Side chain choices in a minibinder against a pyridoxamine 5'-phosphate oxidase family protein

The surface that this minibinder covers is made of strands, loops and parts of helices, with aromatic side chains lying among charged ones. It belongs to the target, a pyridoxamine 5'-phosphate oxidase family protein. All structures and changes in binding described here are computed, not measured.

Target sequence: MTKYEKSLYILEELFARDYQFALATSNDNIPSVRFVDTFYDDCAFYIVTYAKSKKVKDIEKNPEISMCNKLYRFSGIARNIGHPLLEENHAIRQKLIEVFEPWYFAHNDENDENMCYVKIELKQGFFYKEDIGYKVDFEERKAEEFPFKVDIID

Starting binder, 93 residues: MSKENKKFLKQMKKLIDIAMEQELKKIGYSDKEIKKKSKKMKKELKKLMEESDFDYDDEESVIELYEKLREKFGSIEKEVLEEVFMRIIGYLF

Folding the sequences together gives this model.
């Protein structure tokens, strides 16, 4: 198993679940940030959100985003992939319903035309587990491992 | 109240039920106590929305609603409200 393949395995263990990041977007060099609920799948994060939100309007003009929580950091390219009920979203919708139980249907109304998914295709990431840090370049498919200790109790 | 505000209220009531169940059960509240506290919170939410020029599309309006609602409750309910409003603000804005 390559270092890159191992890092993707760790990434799935950490973030293939209901998790939260501060998501930074920008428009005309004006940054904006908010917490979003995320799910990691296959080198991407997915967000269930409102199509008329500032975050979605921002990414339509500038798809470059950054996210952080604790010492985790990611950058990537965000895209509005449309309504949950689009045929091409069938597979990811099944995963998102399961992952965000019981919040998904309490929070969201799939009869609302303004409900959408945002997919963030990752470019770079930093994360850690069990005293090992991982730095990943998703575009080059390269990863580095190094000793990393966190003294902050969360 | 507007059609959109009624939809927001319906969504908020569901989020309150979930967050109350998750947070209060962890610290030992009974199902009966949780239902009672949830009902009170939902009633106060509706009252505050009806008493104001609430606009769910305006982040400042949503934050003001949060601040007014949290003032009516103790520390445990404040944690529930923080969770609920964090999720809805992250969705809307």

The binder's first helix lies against target Pro102, Trp103, Ala106 and His107. Its fourth helix and final residue reach target Asp18, Phe35, Asp37, Val48 to Tyr50, Lys54 and Lys55. Each design makes substitutions in the reference, the best binder so far, and is compared with it.

Design 1 makes p.Gln11Ser and p.Leu15Met in the first helix. Binder Gln11 hydrogen bonds to the backbone of target His107, and Leu15 rests against target Trp103, Ala106 and His107. The variant is predicted to perform better than the start and becomes the reference. Ser11 only grazes the target, while Met15 keeps leucine's partners. Flexible methionine may fit the rings better, though neither substitution is tested alone.

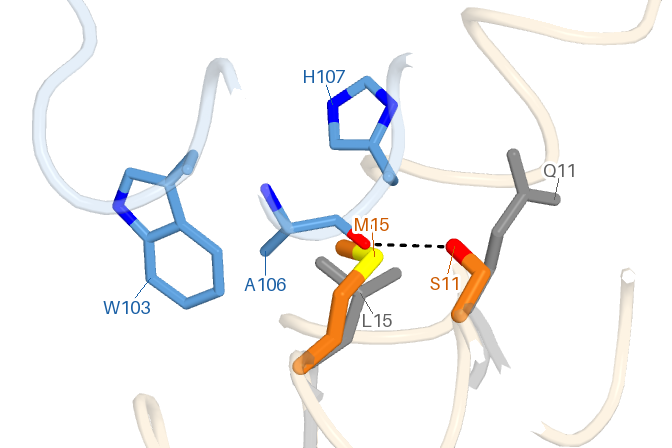
Substitutions p.Leu15Met and p.Gln11Ser, with old side chains gray, new ones orange, and target Trp103, Ala106 and His107 blue. Here and below, any dashes link polar atoms that lie close in one sampled model; the discussion ignores those that don't recur across predictions.

Design 2 pairs p.Tyr56Arg with p.Phe93Glu. Binder loop residue Tyr56 brushes target Tyr50, and the terminal Phe93 hydrogen bonds, backbone to backbone, with target Lys54 and Lys55. Per the model, the pair probably lowers affinity greatly. Arg56 forms a salt bridge with target Asp112, and Glu93 keeps the backbone bonds and meets target Arg34, but binder Tyr91 loses its backbone bond to target Tyr50. The new contacts may come at the cost of shifting the fourth helix.

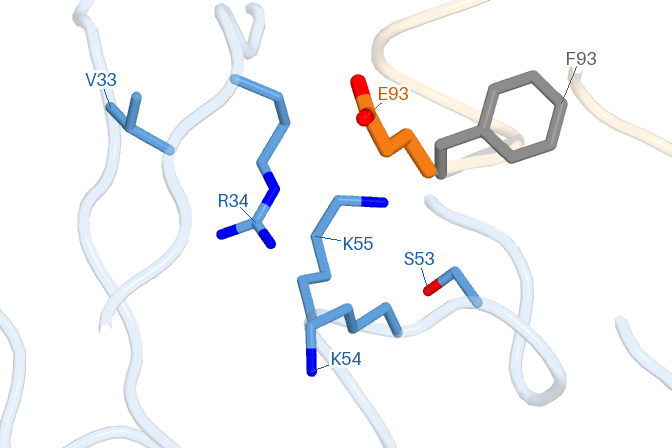
Substitution p.Phe93Glu beside target Arg34, Lys54 and Lys55.

Design 3 makes p.Lys14Met and p.Ala19Leu in the first helix, where Lys14 leans on target Ala106 and Ala19 skims target Trp103. In the prediction, these seem to hurt binding. Met14 keeps its contact and Leu19 presses on target Trp103, while binder Met15 leaves target Ala106. Bulk at position 19 may displace the helix.

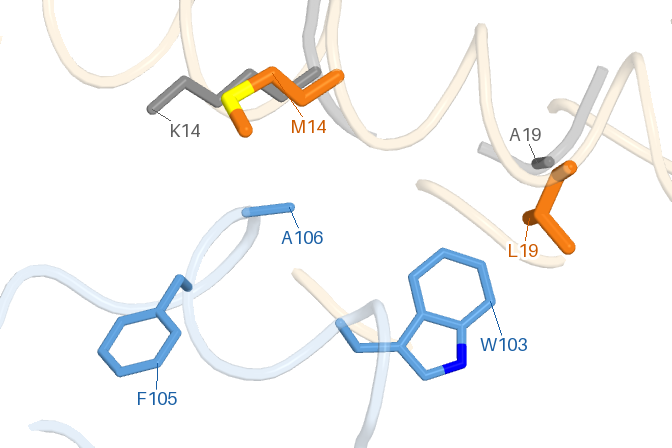
Substitutions p.Lys14Met and p.Ala19Leu with target Trp103, Phe105 and Ala106.

Design 4 brings p.Lys7Tyr and p.Ile18Met to the same helix. Lys7 lightly touches target Asp109 and Asp112, and Ile18 sits against target Pro102 and Trp103. The variant is predicted to perform far worse than the reference. Tyr7 hydrogen bonds to the backbone of target Asp109, and Met18 trades target Trp103 for Ala106. Losing either the tryptophan contact or a positive charge near acids could be responsible.

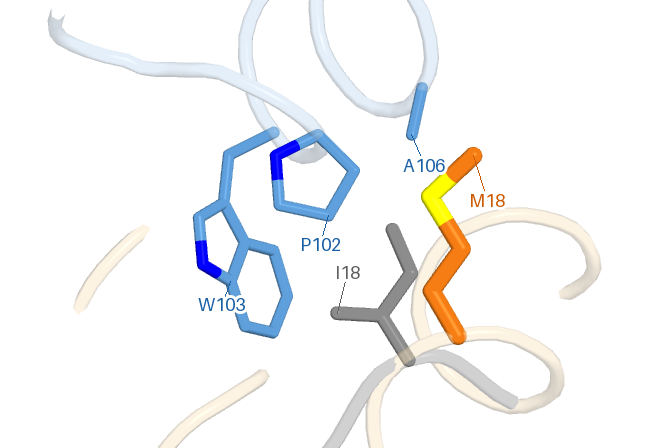
Substitution p.Ile18Met with target Pro102, Trp103 and Ala106.

Design 5 combines p.Ala19Gly and p.Met86Thr. Ala19 just reaches target Trp103, and Met86, in the fourth helix, lies on target Phe35. Modelled affinity probably rises, and both substitutions are carried forward. The new residues keep the same partners, and binder Asp57 loses a hydrogen bond to target Tyr50, so the contacts do not explain the gain. Smaller side chains may let the helices settle more easily.

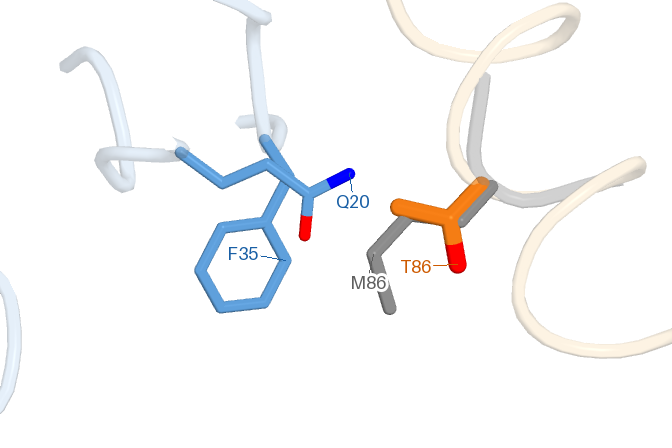
Substitution p.Met86Thr near target Gln20 and Phe35.

Design 6 makes p.Lys14Ile and p.Val84Met. Lys14 contacts target Ala106, and Val84, in the fourth helix, grazes target Trp103. The pair seems to hurt predicted binding. Ile14 holds its contact, but Met84 finds no stable partner and binder Glu83 leaves target Trp103. The longer methionine may disturb packing there, or the lysine's charge may be missed.

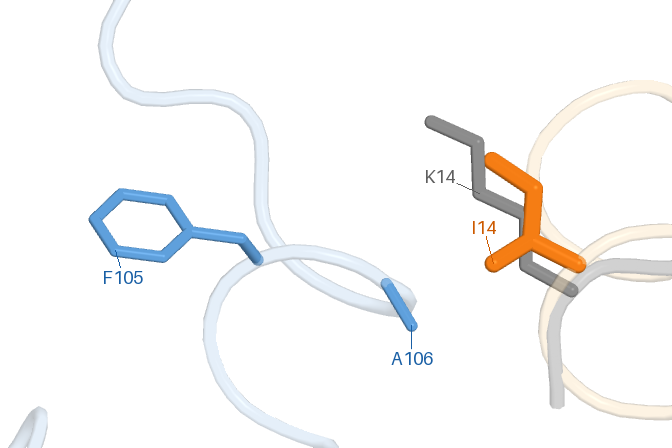
Substitution p.Lys14Ile beside target Phe105 and Ala106.

Design 7 carries p.Ser11His, p.Asp57Thr, p.Thr86Met and p.Tyr91Phe. Ser11 brushes target Ala106 and His107, loop residue Asp57 brushes target Tyr50, and Thr86 rests on target Phe35. Tyr91, in the fourth helix, lies against target Val48, Thr49, Tyr50 and His107 and also makes backbone hydrogen bonds. Computed performance is worse than the reference's. His11 bonds to the backbone of target Ala106, Thr57 loses contact, and Met86 stays on target Phe35. Binder Phe91 and Ile88 lose target His107, though His11 now leans on it. No single cause can be separated out.

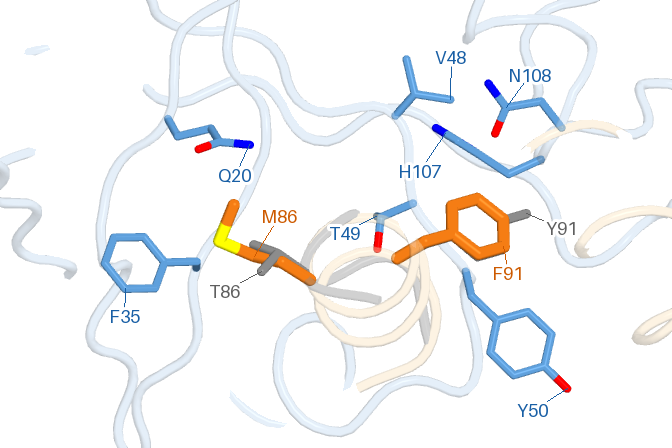
Substitutions p.Tyr91Phe and p.Thr86Met with target Phe35, Val48, Tyr50 and His107.

Design 8 makes p.Lys14Val and p.Phe93Gln, replacing the lysine on target Ala106 and the phenylalanine bonded to target Lys54 and Lys55. Per the model, affinity probably falls sharply. Both new residues preserve those contacts, leaving the loss unexplained.

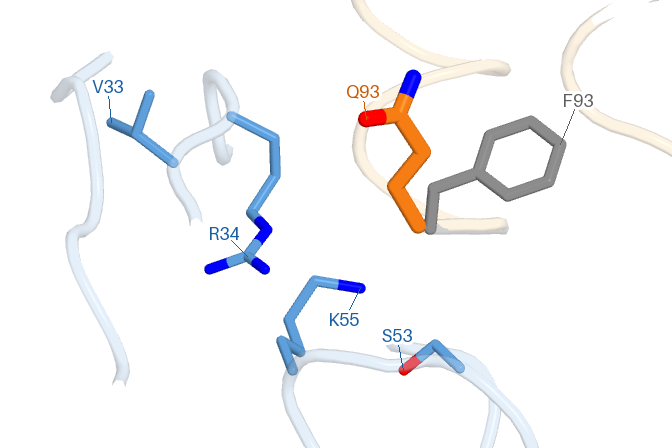
Substitution p.Phe93Gln with target Val33, Arg34, Ser53 and Lys55.

Design 9 makes p.Thr86Val and p.Tyr91Ser. Thr86 touches target Phe35, and Tyr91 spans target Val48 to Tyr50 and His107. Together they seem not to matter for predicted binding, and the reference stays. Val86, similar in shape to threonine, keeps its contact. Ser91 retains only a backbone bond to target Thr49, while binder Lys7 gains a salt bridge with target Asp109. Either the ring contributes less than its contacts suggest, or other changes compensate.

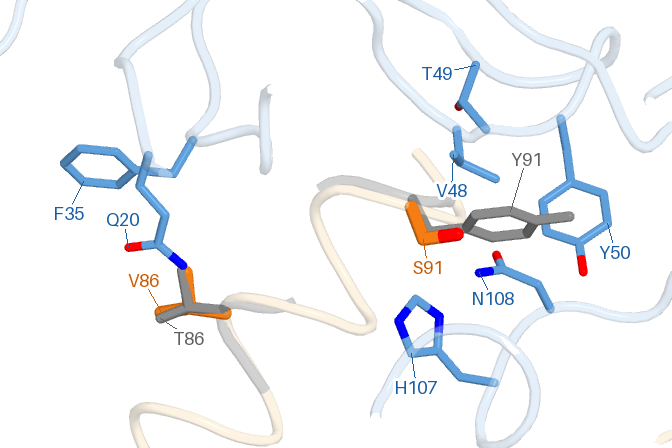
Substitutions p.Tyr91Ser and p.Thr86Val with target Phe35, Thr49, Tyr50 and His107.

Design 10 changes neighbors in the fourth helix with p.Thr86Asp and p.Arg87Ile. Thr86 lies on target Phe35, while Arg87 forms salt bridges with target Asp18 and Asp37 and rests against target Trp103. The variant is expected to perform far worse than the reference. Asp86 merely grazes target Gln20, and Ile87 touches target Trp103 and His107 but cannot pair with the acids. Removing a positive charge and adding a negative one probably suits this acidic patch poorly.

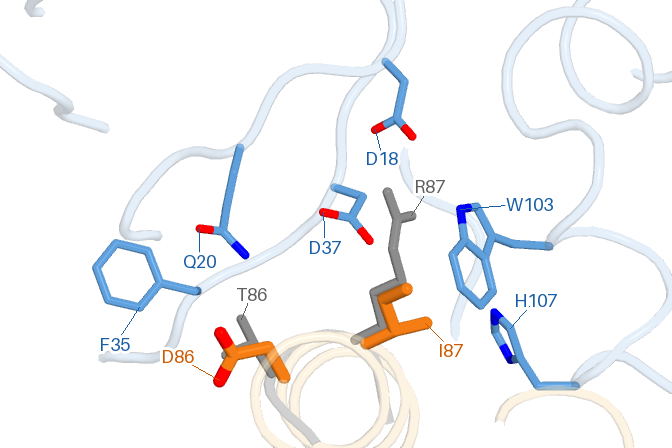
Substitutions p.Arg87Ile and p.Thr86Asp with target Asp18, Phe35, Asp37 and Trp103.

Design 11 carries p.Met20Ala, p.Tyr56Trp, p.Ile63Gln and p.Lys68Asp. Tyr56 skims target Tyr50, whereas Met20 in the first helix and Ile63 and Lys68 in the third make no lasting contact. The model suggests that the set boosts affinity, and it becomes the reference. Trp56 now lies firmly against target Tyr50, and the other three stay off the interface. Binder Lys7, Ser11 and Gln22 engage target Asp109, His107 and Trp103, respectively. Tryptophan's broader ring is a plausible contributor, but its effect is not isolated.

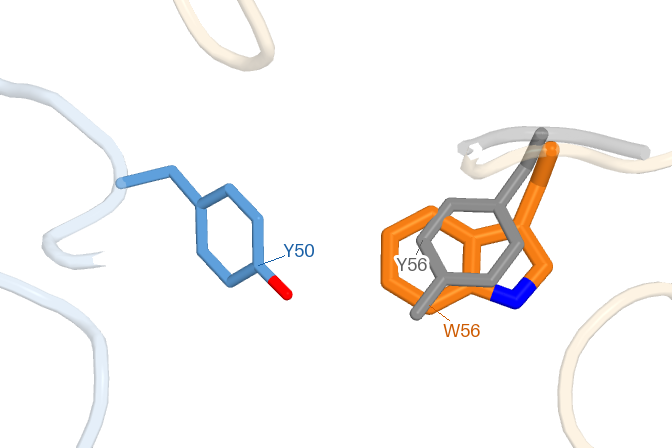
Substitution p.Tyr56Trp beside target Tyr50.

Design 12 alters the binder's tip with p.Leu92Val and p.Phe93Ile. Leu92 leans on target Tyr50, and Phe93 bonds to target Lys54 and Lys55. These seem to hurt computed binding. Ile93 keeps the backbone bonds, but Val92 scarcely reaches target Tyr50, and binder Tyr91 loses its backbone bond to that residue. Valine may be too short here.

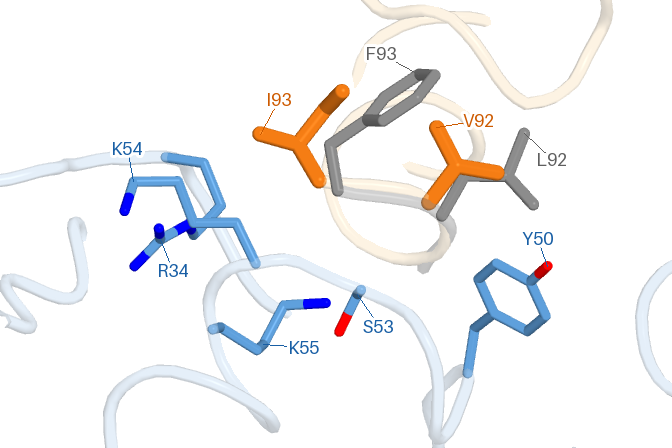
Substitutions p.Phe93Ile and p.Leu92Val with target Tyr50, Lys54 and Lys55.

Design 13 makes p.Glu21Gly in the first helix and p.Ile89Lys in the fourth, where neither residue steadily touches the target. Predicted performance is on par with the reference, which is retained. The new residues also lack stable contacts, which probably explains the tolerance.

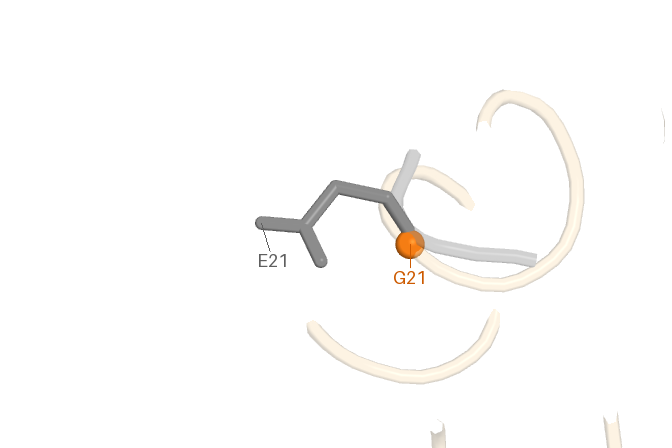
Substitution p.Glu21Gly, with no target residue near enough to draw.

Design 14 carries p.Gly19Met, p.Glu83Leu, p.Arg87Trp and p.Phe93Tyr. Gly19 grazes target Trp103, Glu83 and Arg87 rest on it, Arg87 also pairs with target Asp18 and Asp37, and Phe93 bonds to target Lys54 and Lys55. Per the model, affinity probably drops steeply. Tyr93 keeps the backbone bonds, Met19 and Leu83 hold no contact, and Trp87 lies on target His107. Lost salt bridges and poorer coverage of target Trp103 are likely causes.

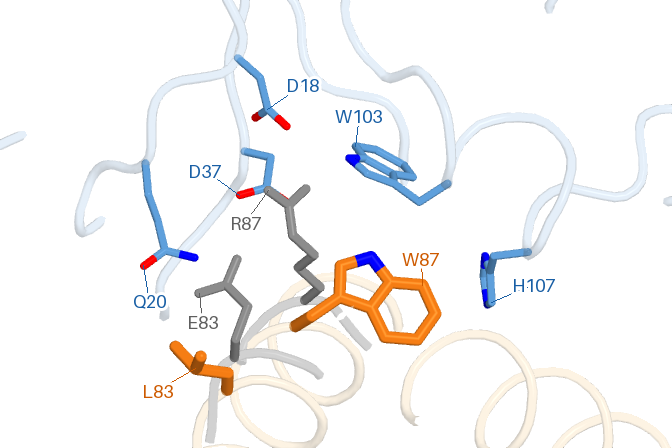
Substitutions p.Arg87Trp and p.Glu83Leu with target Asp18, Asp37, Trp103 and His107.

Design 15 makes p.Gly90Gln and p.Leu92Val in the fourth helix. The backbone of Gly90 hydrogen bonds to target Lys55, and Leu92 contacts target Tyr50. The pair seems to hurt predicted binding severely. Gln90 keeps the bond and meets target Phe35, Val92 again loosens from target Tyr50, and binder Ser11, Gln22 and Val84 lose packing. A side chain at position 90 may wedge the binder outward.

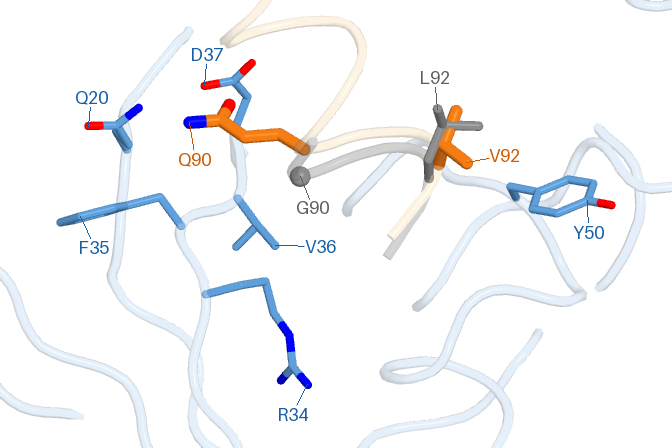
Substitutions p.Gly90Gln and p.Leu92Val with target Phe35, Asp37 and Tyr50.

The best binder overall is design 11, predicted to bind far better than the start, with a confidently modelled interface. It carries p.Gln11Ser, p.Leu15Met, p.Ala19Gly, p.Met20Ala, p.Tyr56Trp, p.Ile63Gln, p.Lys68Asp and p.Met86Thr.

Final sequence: MSKENKKFLKSMKKMIDIGAEQELKKIGYSDKEIKKKSKKMKKELKKLMEESDFDWDDEESVQELYEDLREKFGSIEKEVLEEVFTRIIGYLF

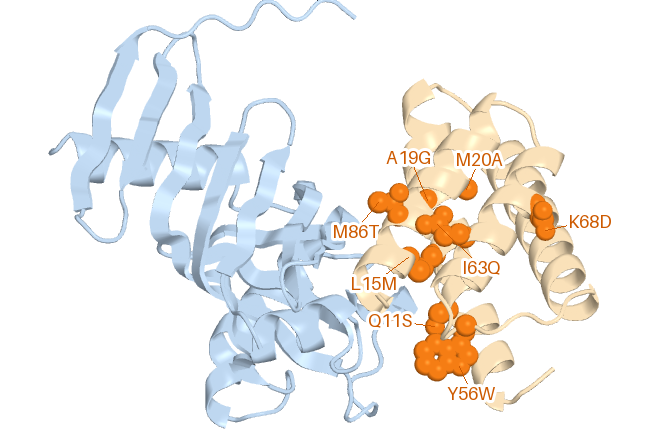
The whole final complex, with the target pale blue, the binder pale orange and side chains that differ from the start as orange spheres.

Because substitutions always come in groups, the preference at each position is an inference. The predictions favor covering target Trp103 with binder Met15, Ile18, Glu83 and Val84, with small residues at binder positions 11 and 19 and lysines at 7 and 14. They favor binder Arg87 against target Asp18 and Asp37, a compact threonine or perhaps valine at 86 against target Phe35, and large hydrophobic side chains, binder Trp56 and Leu92, against target Tyr50. Binder Gly90, Tyr91 and Phe93 supply backbone hydrogen bonds, with glycine and phenylalanine best retained, while the ring at 91 appears replaceable. The changes to avoid, by these predictions, are bulk at 19 or 90, an acid at 86, a shorter side chain at 92, and loss of the arginine at 87.